The target was the Ribonuclease R winged-helix domain-containing protein from Priestia.

Target sequence: MLELQENRAILEAIKECNENGKAASRDWITFNLRDISFILTNQQVRKRLDLLEVKEYIIKRRGREGTKITEKGLNYLYYLKAKQNCIINRSIY

Starting minibinder sequence: SEVDRALSELEKQMSALEDTVAAALASGEAKKLKKMLEEMLMATEARAANVLALMARTASRHSKKERERHNSRFQNILSRPIDVEEKIDAI

The predicted pose of the binder on its target:
């Protein structure tokens, strides 16, 4: 459950950054997560990004641009939101 | 319909995953299989994400009643990955 929320937060951060025409660096992602109470080290964020890249949810660019979210990543993010809403609704009943 | 077929394939894959988890737990080999089960869950959730995306991009081609039926069917499926993840995490 916690890993799901962290992956969603990572993808949301990348998506917002990309929508503003900006690259999402690992340092910025780490900082952004702390701002919303997800305390991960830079190395922990790196590991999560590696997994998301293997799943083709993000693309890492060499030498400058940081991370971009893919269409697969956007679809997965939408699914994670639906899954989280389902968890919340079950806890009410 | 294309959405109904996609939902049926997702249900089939979800059932196969549930059966595999149950067999792993019964075998006493669950710890050895945990990573494989996690990978199977992730693959199933990738398929679920694709179905949800298909429902969104085809929504304009369906009546409100058809969209509600598709959504209800998908929502009924969503409890299953949640339950499976809990079982795998408990390993």
């Amino acid at each position: 459950m916690l890993e799901l929320q962290e992956n969603r937060a990572i993808l949301e951060a990348i998506k917002e950054c990309n929508e503003n025409g900006k690259a999402a660096s690992r340092d910025w992602i780490t900082f952004n997560l702390r701002d919303i109470s997800f305390i991960l080290t830079n190395q922990q964020v790196r590991k999560r990004l590696d997994l998301l890249e293997v799943k083709e949810y993000i693309i890492k660019r060499r030498g400058r641009e940081g991370t971009k979210i893919t269409e697969k990543g956007l679809n997965y993010l939408y699914y994670l939101k639906a899954k989280q809403n389902c968890i919340i609704n079950r806890s009410i009943y | 319909s294309e959405v109904d077929r996609a939902l049926s394939e997702l249900e089939k894959q979800m059932s196969a995953l549930e059966d595999t988890v149950a067999a792993a737990l019964a075998s006493g080999e669950a710890k050895k299989l945990k990573k494989m089960l996690e990978e199977m869950l992730m693959a199933t959730e990738a398929r679920a994400a694709n179905v949800l995306a298909l429902m969104a991009r085809t929504a304009s081609r369906h009546s409100k009643k058809e969209r509600e039926r598709h959504n209800s069917r998908f929502q009924n499926i969503l409890s299953r990955p949640i339950d499976v993840e809990e079982k795998i995490d408990a390993i």

All structures and outcomes below were computed from models of the binding interface, not measured.

The first variant combined p.Ile82Met and p.Glu85Arg in binder helix 3. Ile82 had rested against target Lys83, Cys86, Ile87 and Arg90, and Glu85 had formed a salt bridge with that lysine. Were the binder to take on both, the predicted result would be a large loss of binding. No reliable complex emerged. Placing arginine near a lysine may have caused repulsion, but the mutations' effects could not be separated. The starting design remained the incumbent.

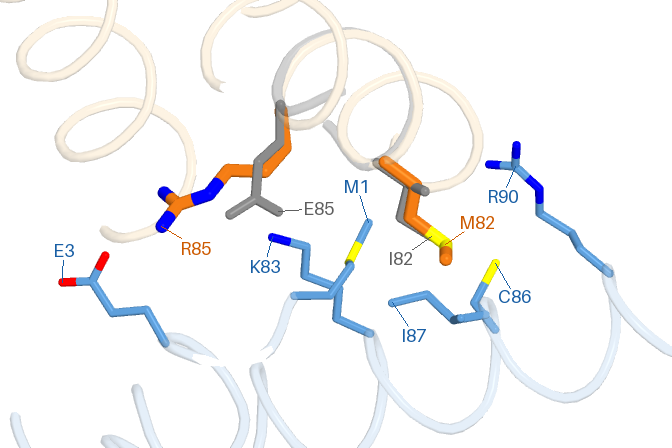
The p.Ile82Met and p.Glu85Arg variant laid onto the incumbent's pose, with old side chains gray, new ones orange, and target residues, including Lys83, Cys86, Ile87 and Arg90, blue. Each close-up shows one of several predicted models, with close polar atoms joined by dashes; the description keeps to bonds found in a majority of the models.

Next came p.Leu78Ile and p.Asp89Glu, also in helix 3. Leu78 had nestled among target Tyr79, Ala82, Lys83 and Cys86, while Asp89 had grazed target Met1. The binder with this pair was predicted to underperform the incumbent. Ile78 retained only target Tyr79 and Ala82, suggesting that a side chain branching closer to the backbone filled the site less well.

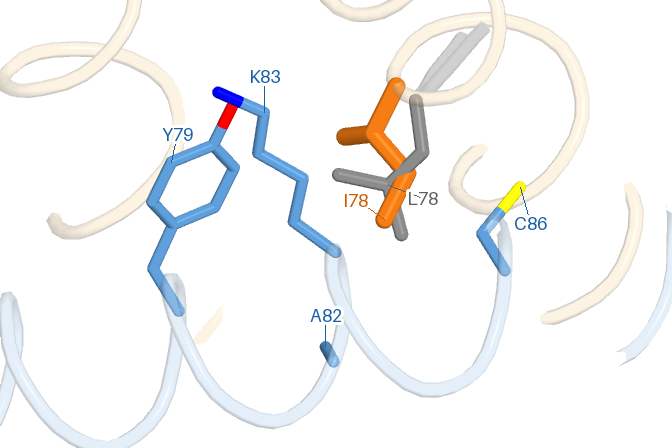
The p.Leu78Ile mutation beside target Tyr79, Ala82, Lys83 and Cys86.

The mutation p.Ile82Phe put an aromatic ring where isoleucine had met target Lys83, Cys86, Ile87 and Arg90. Carrying it, the binder fell far short of the incumbent in modelled binding. Phe82 kept only target Lys83 and Ile87, binder Ser79 lost its backbone hydrogen bond to target Arg90, and binder Glu38 approached the like-charged target Glu3. In this sequence context, the ring seemed to unsettle helix 3's fit.

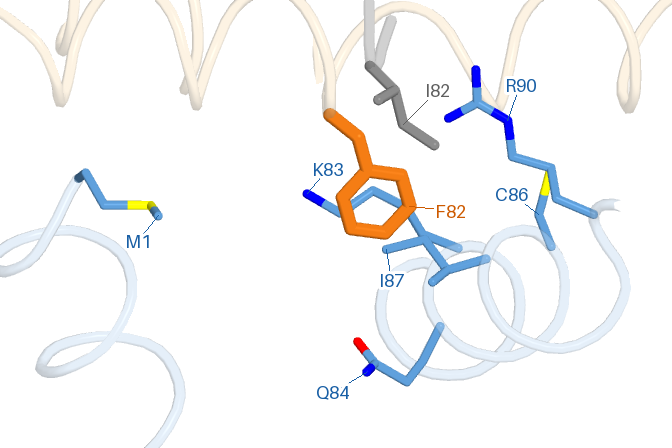
The p.Ile82Phe mutation with target residues including Lys83, Cys86, Ile87 and Arg90.

Another variant paired p.Glu45Ala in helix 2 with p.Leu78Phe in helix 3. Glu45 had leaned on and hydrogen-bonded to target Tyr79 while pairing with target Lys83; Leu78 had touched both, plus target Ala82 and Cys86. When these mutations went in, predicted affinity fell sharply. The binder could not be placed with confidence. Lost polar contacts, crowding by the ring, or both could have been responsible.

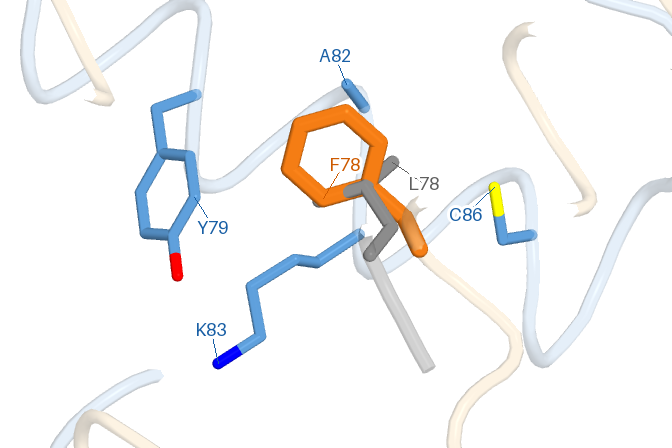
The p.Leu78Phe mutation among target Tyr79, Ala82, Lys83 and Cys86.

In helix 2, p.Leu52Tyr and p.Ala53Ser replaced a leucine lying against target Tyr78 and Tyr79 and an alanine touching target Asn75. This variant was expected to bind less tightly than the incumbent. Tyr52 met target Tyr78 and Ala82, Ser53 hydrogen-bonded to target Asn75, and binder Glu45 and Glu85 gained salt bridges to target Arg8. Binder Ser79 and Ile82 let go of target Arg90. These mixed changes did not clearly explain the decline.

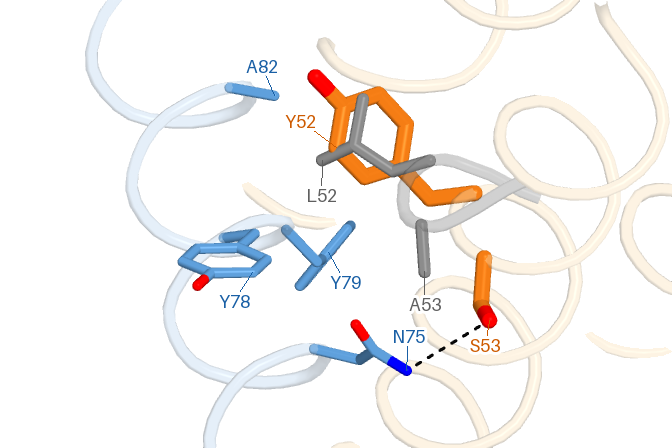
The p.Leu52Tyr and p.Ala53Ser mutations near target Asn75, Tyr78, Tyr79 and Ala82.

On its own, p.Asp89Glu lengthened the helix 3 acid that had grazed target Met1. The computed entry against the target read: about level with the incumbent. Glu89 now lay against that methionine while binder Glu86 left it, apparently an even trade. This pointed to p.Leu78Ile as the likelier cause of the earlier pair's decline. The mutation was not kept.

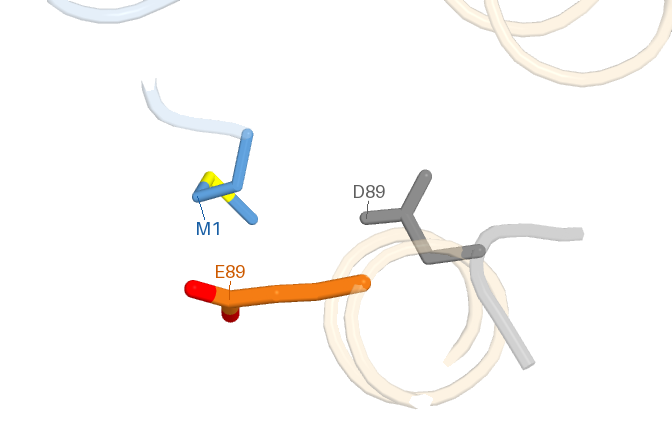
The p.Asp89Glu mutation next to target Met1.

The mutation p.Ser79Lys replaced the helix 3 serine that had made a backbone hydrogen bond to target Arg90. Were the binder to adopt it, essentially no change in binding would be expected. Lys79 only brushed target Cys86 and Arg90, while binder Asp89 gained a hydrogen bond to the backbone of target Met1. The serine's bond seemed dispensable or compensated, and the incumbent stayed.

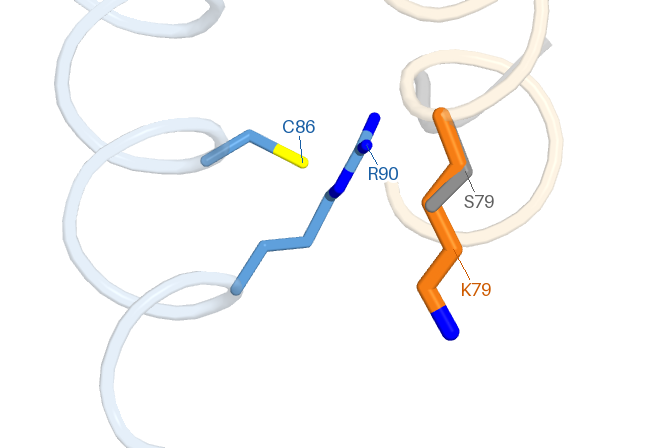
The p.Ser79Lys mutation beside target Cys86 and Arg90.

With p.Glu45Gln, a neutral amide replaced the helix 2 carboxylate that had engaged target Tyr79 and Lys83. The binder with this mutation was predicted to underperform the incumbent by a wide margin, and no dependable binding arrangement was found. Glutamine preserves glutamate's approximate size and can still hydrogen-bond, so the negative charge was probably what mattered.

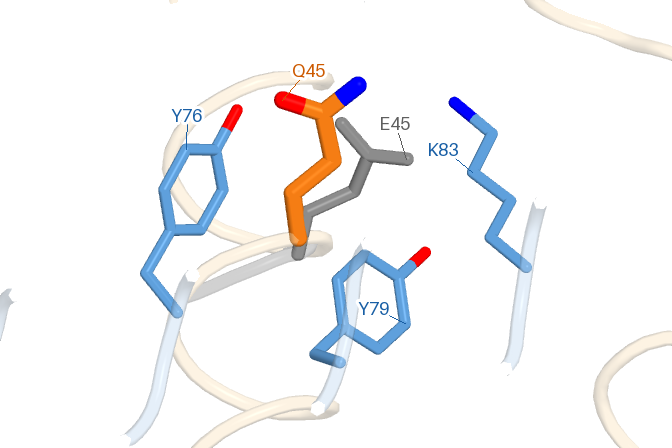
The p.Glu45Gln variant laid onto the incumbent's pose, with target Tyr76, Tyr79 and Lys83.

The next variant joined p.Leu52Ile in helix 2 to p.Asp83Glu in helix 3. Leu52 had contacted target Tyr78 and Tyr79, and Asp83 had formed a salt bridge with target Arg90. Carrying both, the binder trailed the incumbent in computed binding. Ile52 kept the tyrosines, but Glu83 scarcely met the arginine, which also lost its bond to binder Ser79. Binder Ala49 and Leu78 shed some packing too. The longer acid may have misplaced its charge, although neither mutation was tested alone.

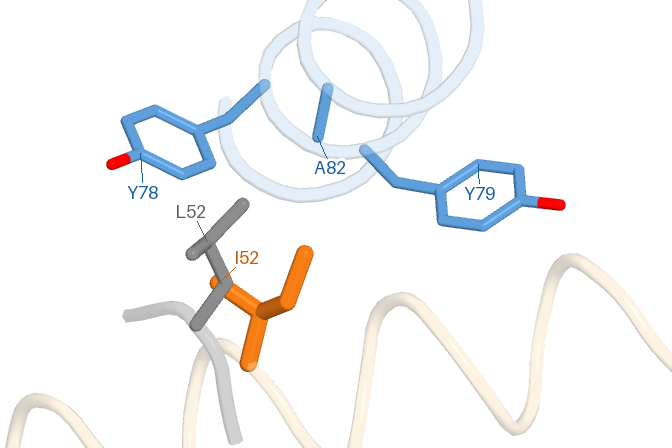
The p.Leu52Ile mutation with target Tyr78, Tyr79 and Ala82.

In helix 3, p.Leu78His introduced a polar ring where leucine had sat among target Tyr79, Ala82, Lys83 and Cys86. When it went in, modelled affinity fell. His78 made only a backbone hydrogen bond to target Tyr79, and the binder shifted, gaining contacts at target Leu2 and Glu3 while helix 2 lost others at target Lys55 and Tyr79. The site appeared to prefer leucine's nonpolar shape.

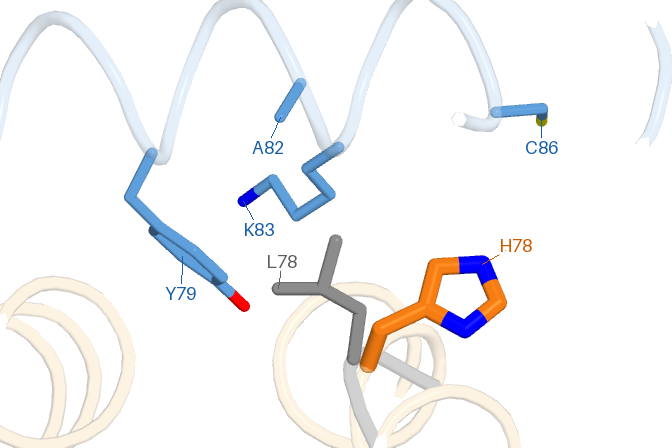
The p.Leu78His mutation alongside target Tyr79, Ala82, Lys83 and Cys86.

The mutation p.Glu45Thr put a short hydroxyl-bearing side chain in place of the helix 2 partner of target Tyr79 and Lys83. This variant was expected to bind far less tightly than the incumbent, and it yielded no trustworthy complex. Threonine lacks both the reach and the charge for the salt bridge, consistent with the glutamine result.

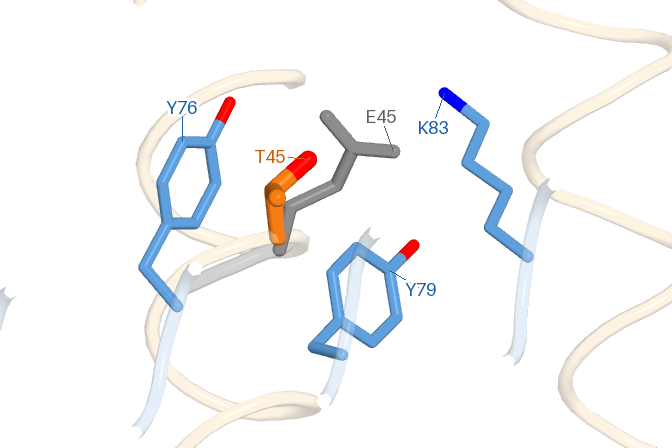
The p.Glu45Thr variant laid onto the incumbent's pose, with target Tyr76, Tyr79 and Lys83.

One turn along helix 2, p.Ala49Gln enlarged a residue that had sat against target Tyr79. Were the binder to take it on, the predicted result would be a steep loss of binding. Its position on the target was uncertain, leaving no contacts to interpret. Plausibly, a space suited to a methyl group could not hold glutamine.

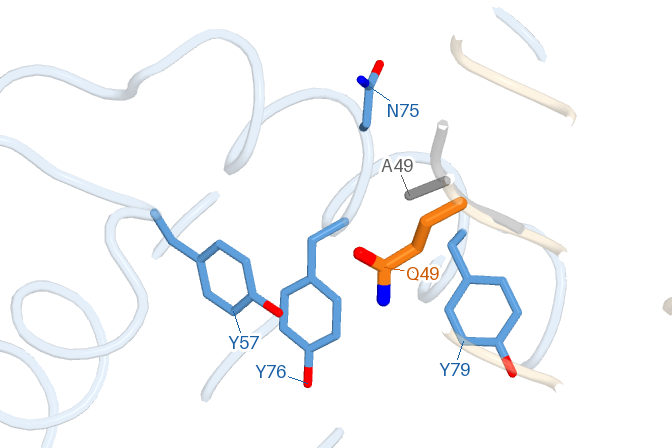
The p.Ala49Gln mutation amid target Tyr57, Asn75, Tyr76 and Tyr79.

With p.Leu52His, an imidazole ring replaced the helix 2 side chain lying against target Tyr78 and Tyr79. The binder with this mutation was predicted to outbind the incumbent, and took its place. His52 retained only target Tyr78, but binder Leu41 reached target Leu4, binder Met42 met target Leu51, and binder Glu45 paired with target Arg8. Binder Ser79 and Ile82 released target Arg90. The gain may have come from helix 2 seating more broadly, since the Tyr52 variant had shown similar changes at these arginines without that added packing.

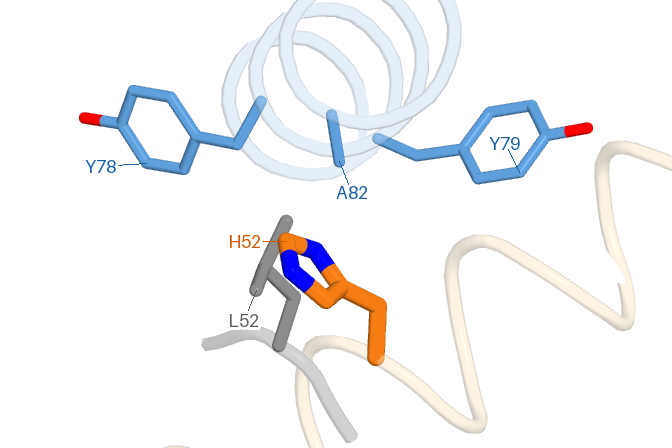
The p.Leu52His mutation beside target Tyr78, Tyr79 and Ala82.

On the His52 incumbent, p.Ala46Asp added a charge to helix 2 where alanine had only skimmed target Tyr57. The computed entry read: a regression from the incumbent. Asp46 hydrogen-bonded to that tyrosine and formed a salt bridge with target Lys72, yet binder Leu41, Glu45 and Glu85 lost target Leu4, Arg8 and Gln5, respectively. The local gains apparently cost more along the target's N-terminal helix, and Ala46 was retained.

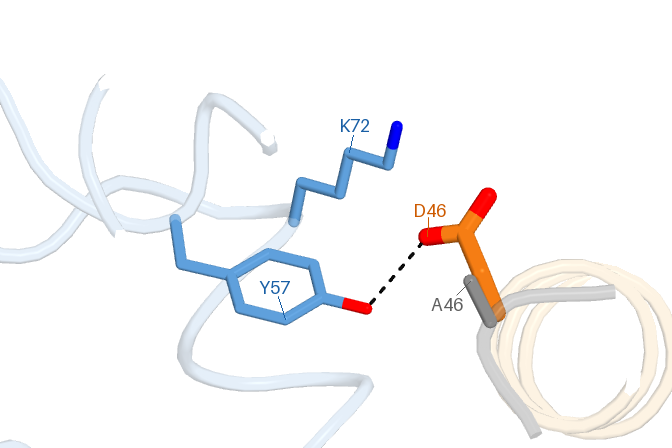
The p.Ala46Asp mutation with target Tyr57 and Lys72.

Another variant combined p.Ala49Gln in helix 2 with p.Ile82Val in helix 3. In the incumbent, Ala49 touched target Tyr76 and Tyr79, and Ile82 touched target Lys83, Cys86 and Ile87. When both went in, predicted affinity dropped steeply, and no credible placement emerged. Glutamine alone had done likewise earlier, making it the likelier cause; valine's contribution remained unknown.

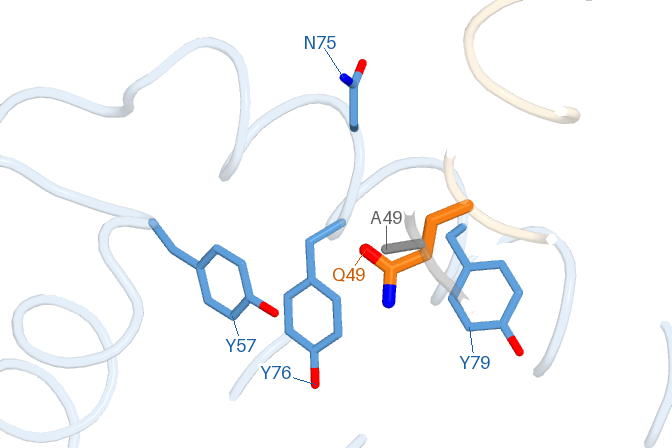
The p.Ala49Gln mutation near target Tyr57, Asn75, Tyr76 and Tyr79.

The mutations p.Pro81Asp and p.Ile82Phe altered neighbours in helix 3. Pro81 had hardly reached target Tyr79 and Lys83, while Ile82 had lain against target Lys83, Cys86 and Ile87. This variant was expected to bind more tightly than the incumbent, and both mutations were kept. Asp81 hydrogen-bonded to target Tyr79 and lay against target Lys83 in a salt bridge, while Phe82 held only target Ile87. Binder Glu45 moved its hydrogen bond from target Tyr79 to Tyr76, and binder His52 gained packing against target Tyr79. Removing proline may also have steadied the helix. Given phenylalanine's earlier result, aspartate was a plausible driver, but it was never isolated and the background now included His52.

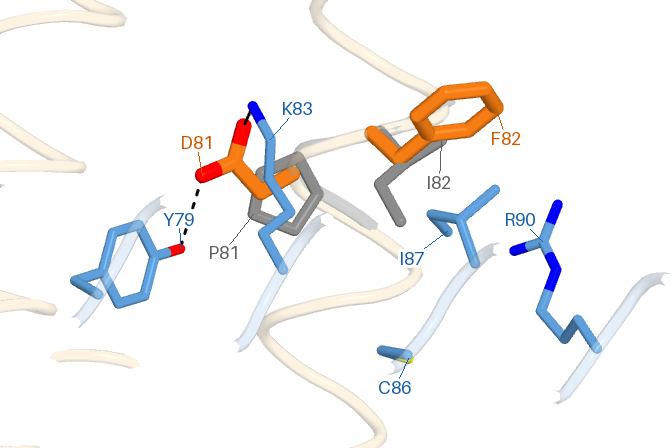
The p.Pro81Asp and p.Ile82Phe mutations with target Tyr79, Lys83, Cys86, Ile87 and Arg90.

The best design overall carried p.Leu52His, p.Pro81Asp and p.Ile82Phe. It had a confidently modelled interface and was predicted to bind far better than the start.

Final sequence: SEVDRALSELEKQMSALEDTVAAALASGEAKKLKKMLEEMLMATEARAANVHALMARTASRHSKKERERHNSRFQNILSRDFDVEEKIDAI

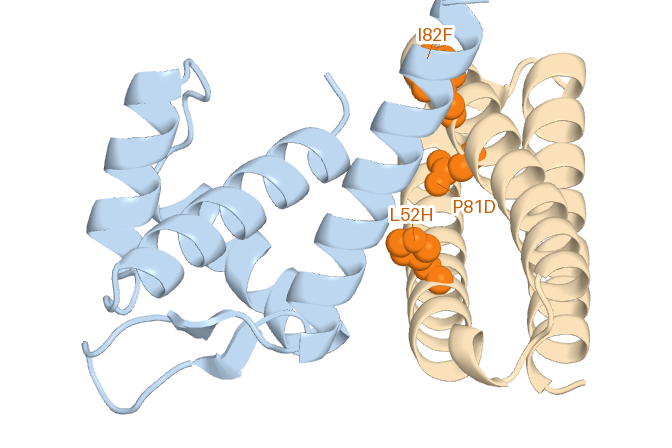
The whole final complex, with the target pale blue, the binder pale orange and the side chains that differ from the start as orange spheres.

The predictions favored a binder that surrounded target Tyr79 and Lys83 with acids and close nonpolar packing. On the binder, that meant glutamate at 45, a small alanine at 49 and leucine at 78, supported by Ala48 and Phe74. Histidine was preferred at 52, and aspartate at 81 was favored together with phenylalanine at 82. Around this core, binder Asp83 paired with target Arg90 and binder Glu85 with target Arg8 and Lys83, while binder Lys35, Glu38 and Leu41 engaged the target's N-terminal end. Binder positions 79 and 89 tolerated the mutations tried.

The models disfavored removing the charge at binder position 45, glutamine at 49, histidine at 78, aspartate at 46, and phenylalanine at 82 alone in the starting design. Paired mutations cast less certain doubt on isoleucine or phenylalanine at 78, glutamate at 83 and arginine at 85. Above all, they favored keeping acids within reach of target Lys83 and snugly fitting side chains around target Tyr79.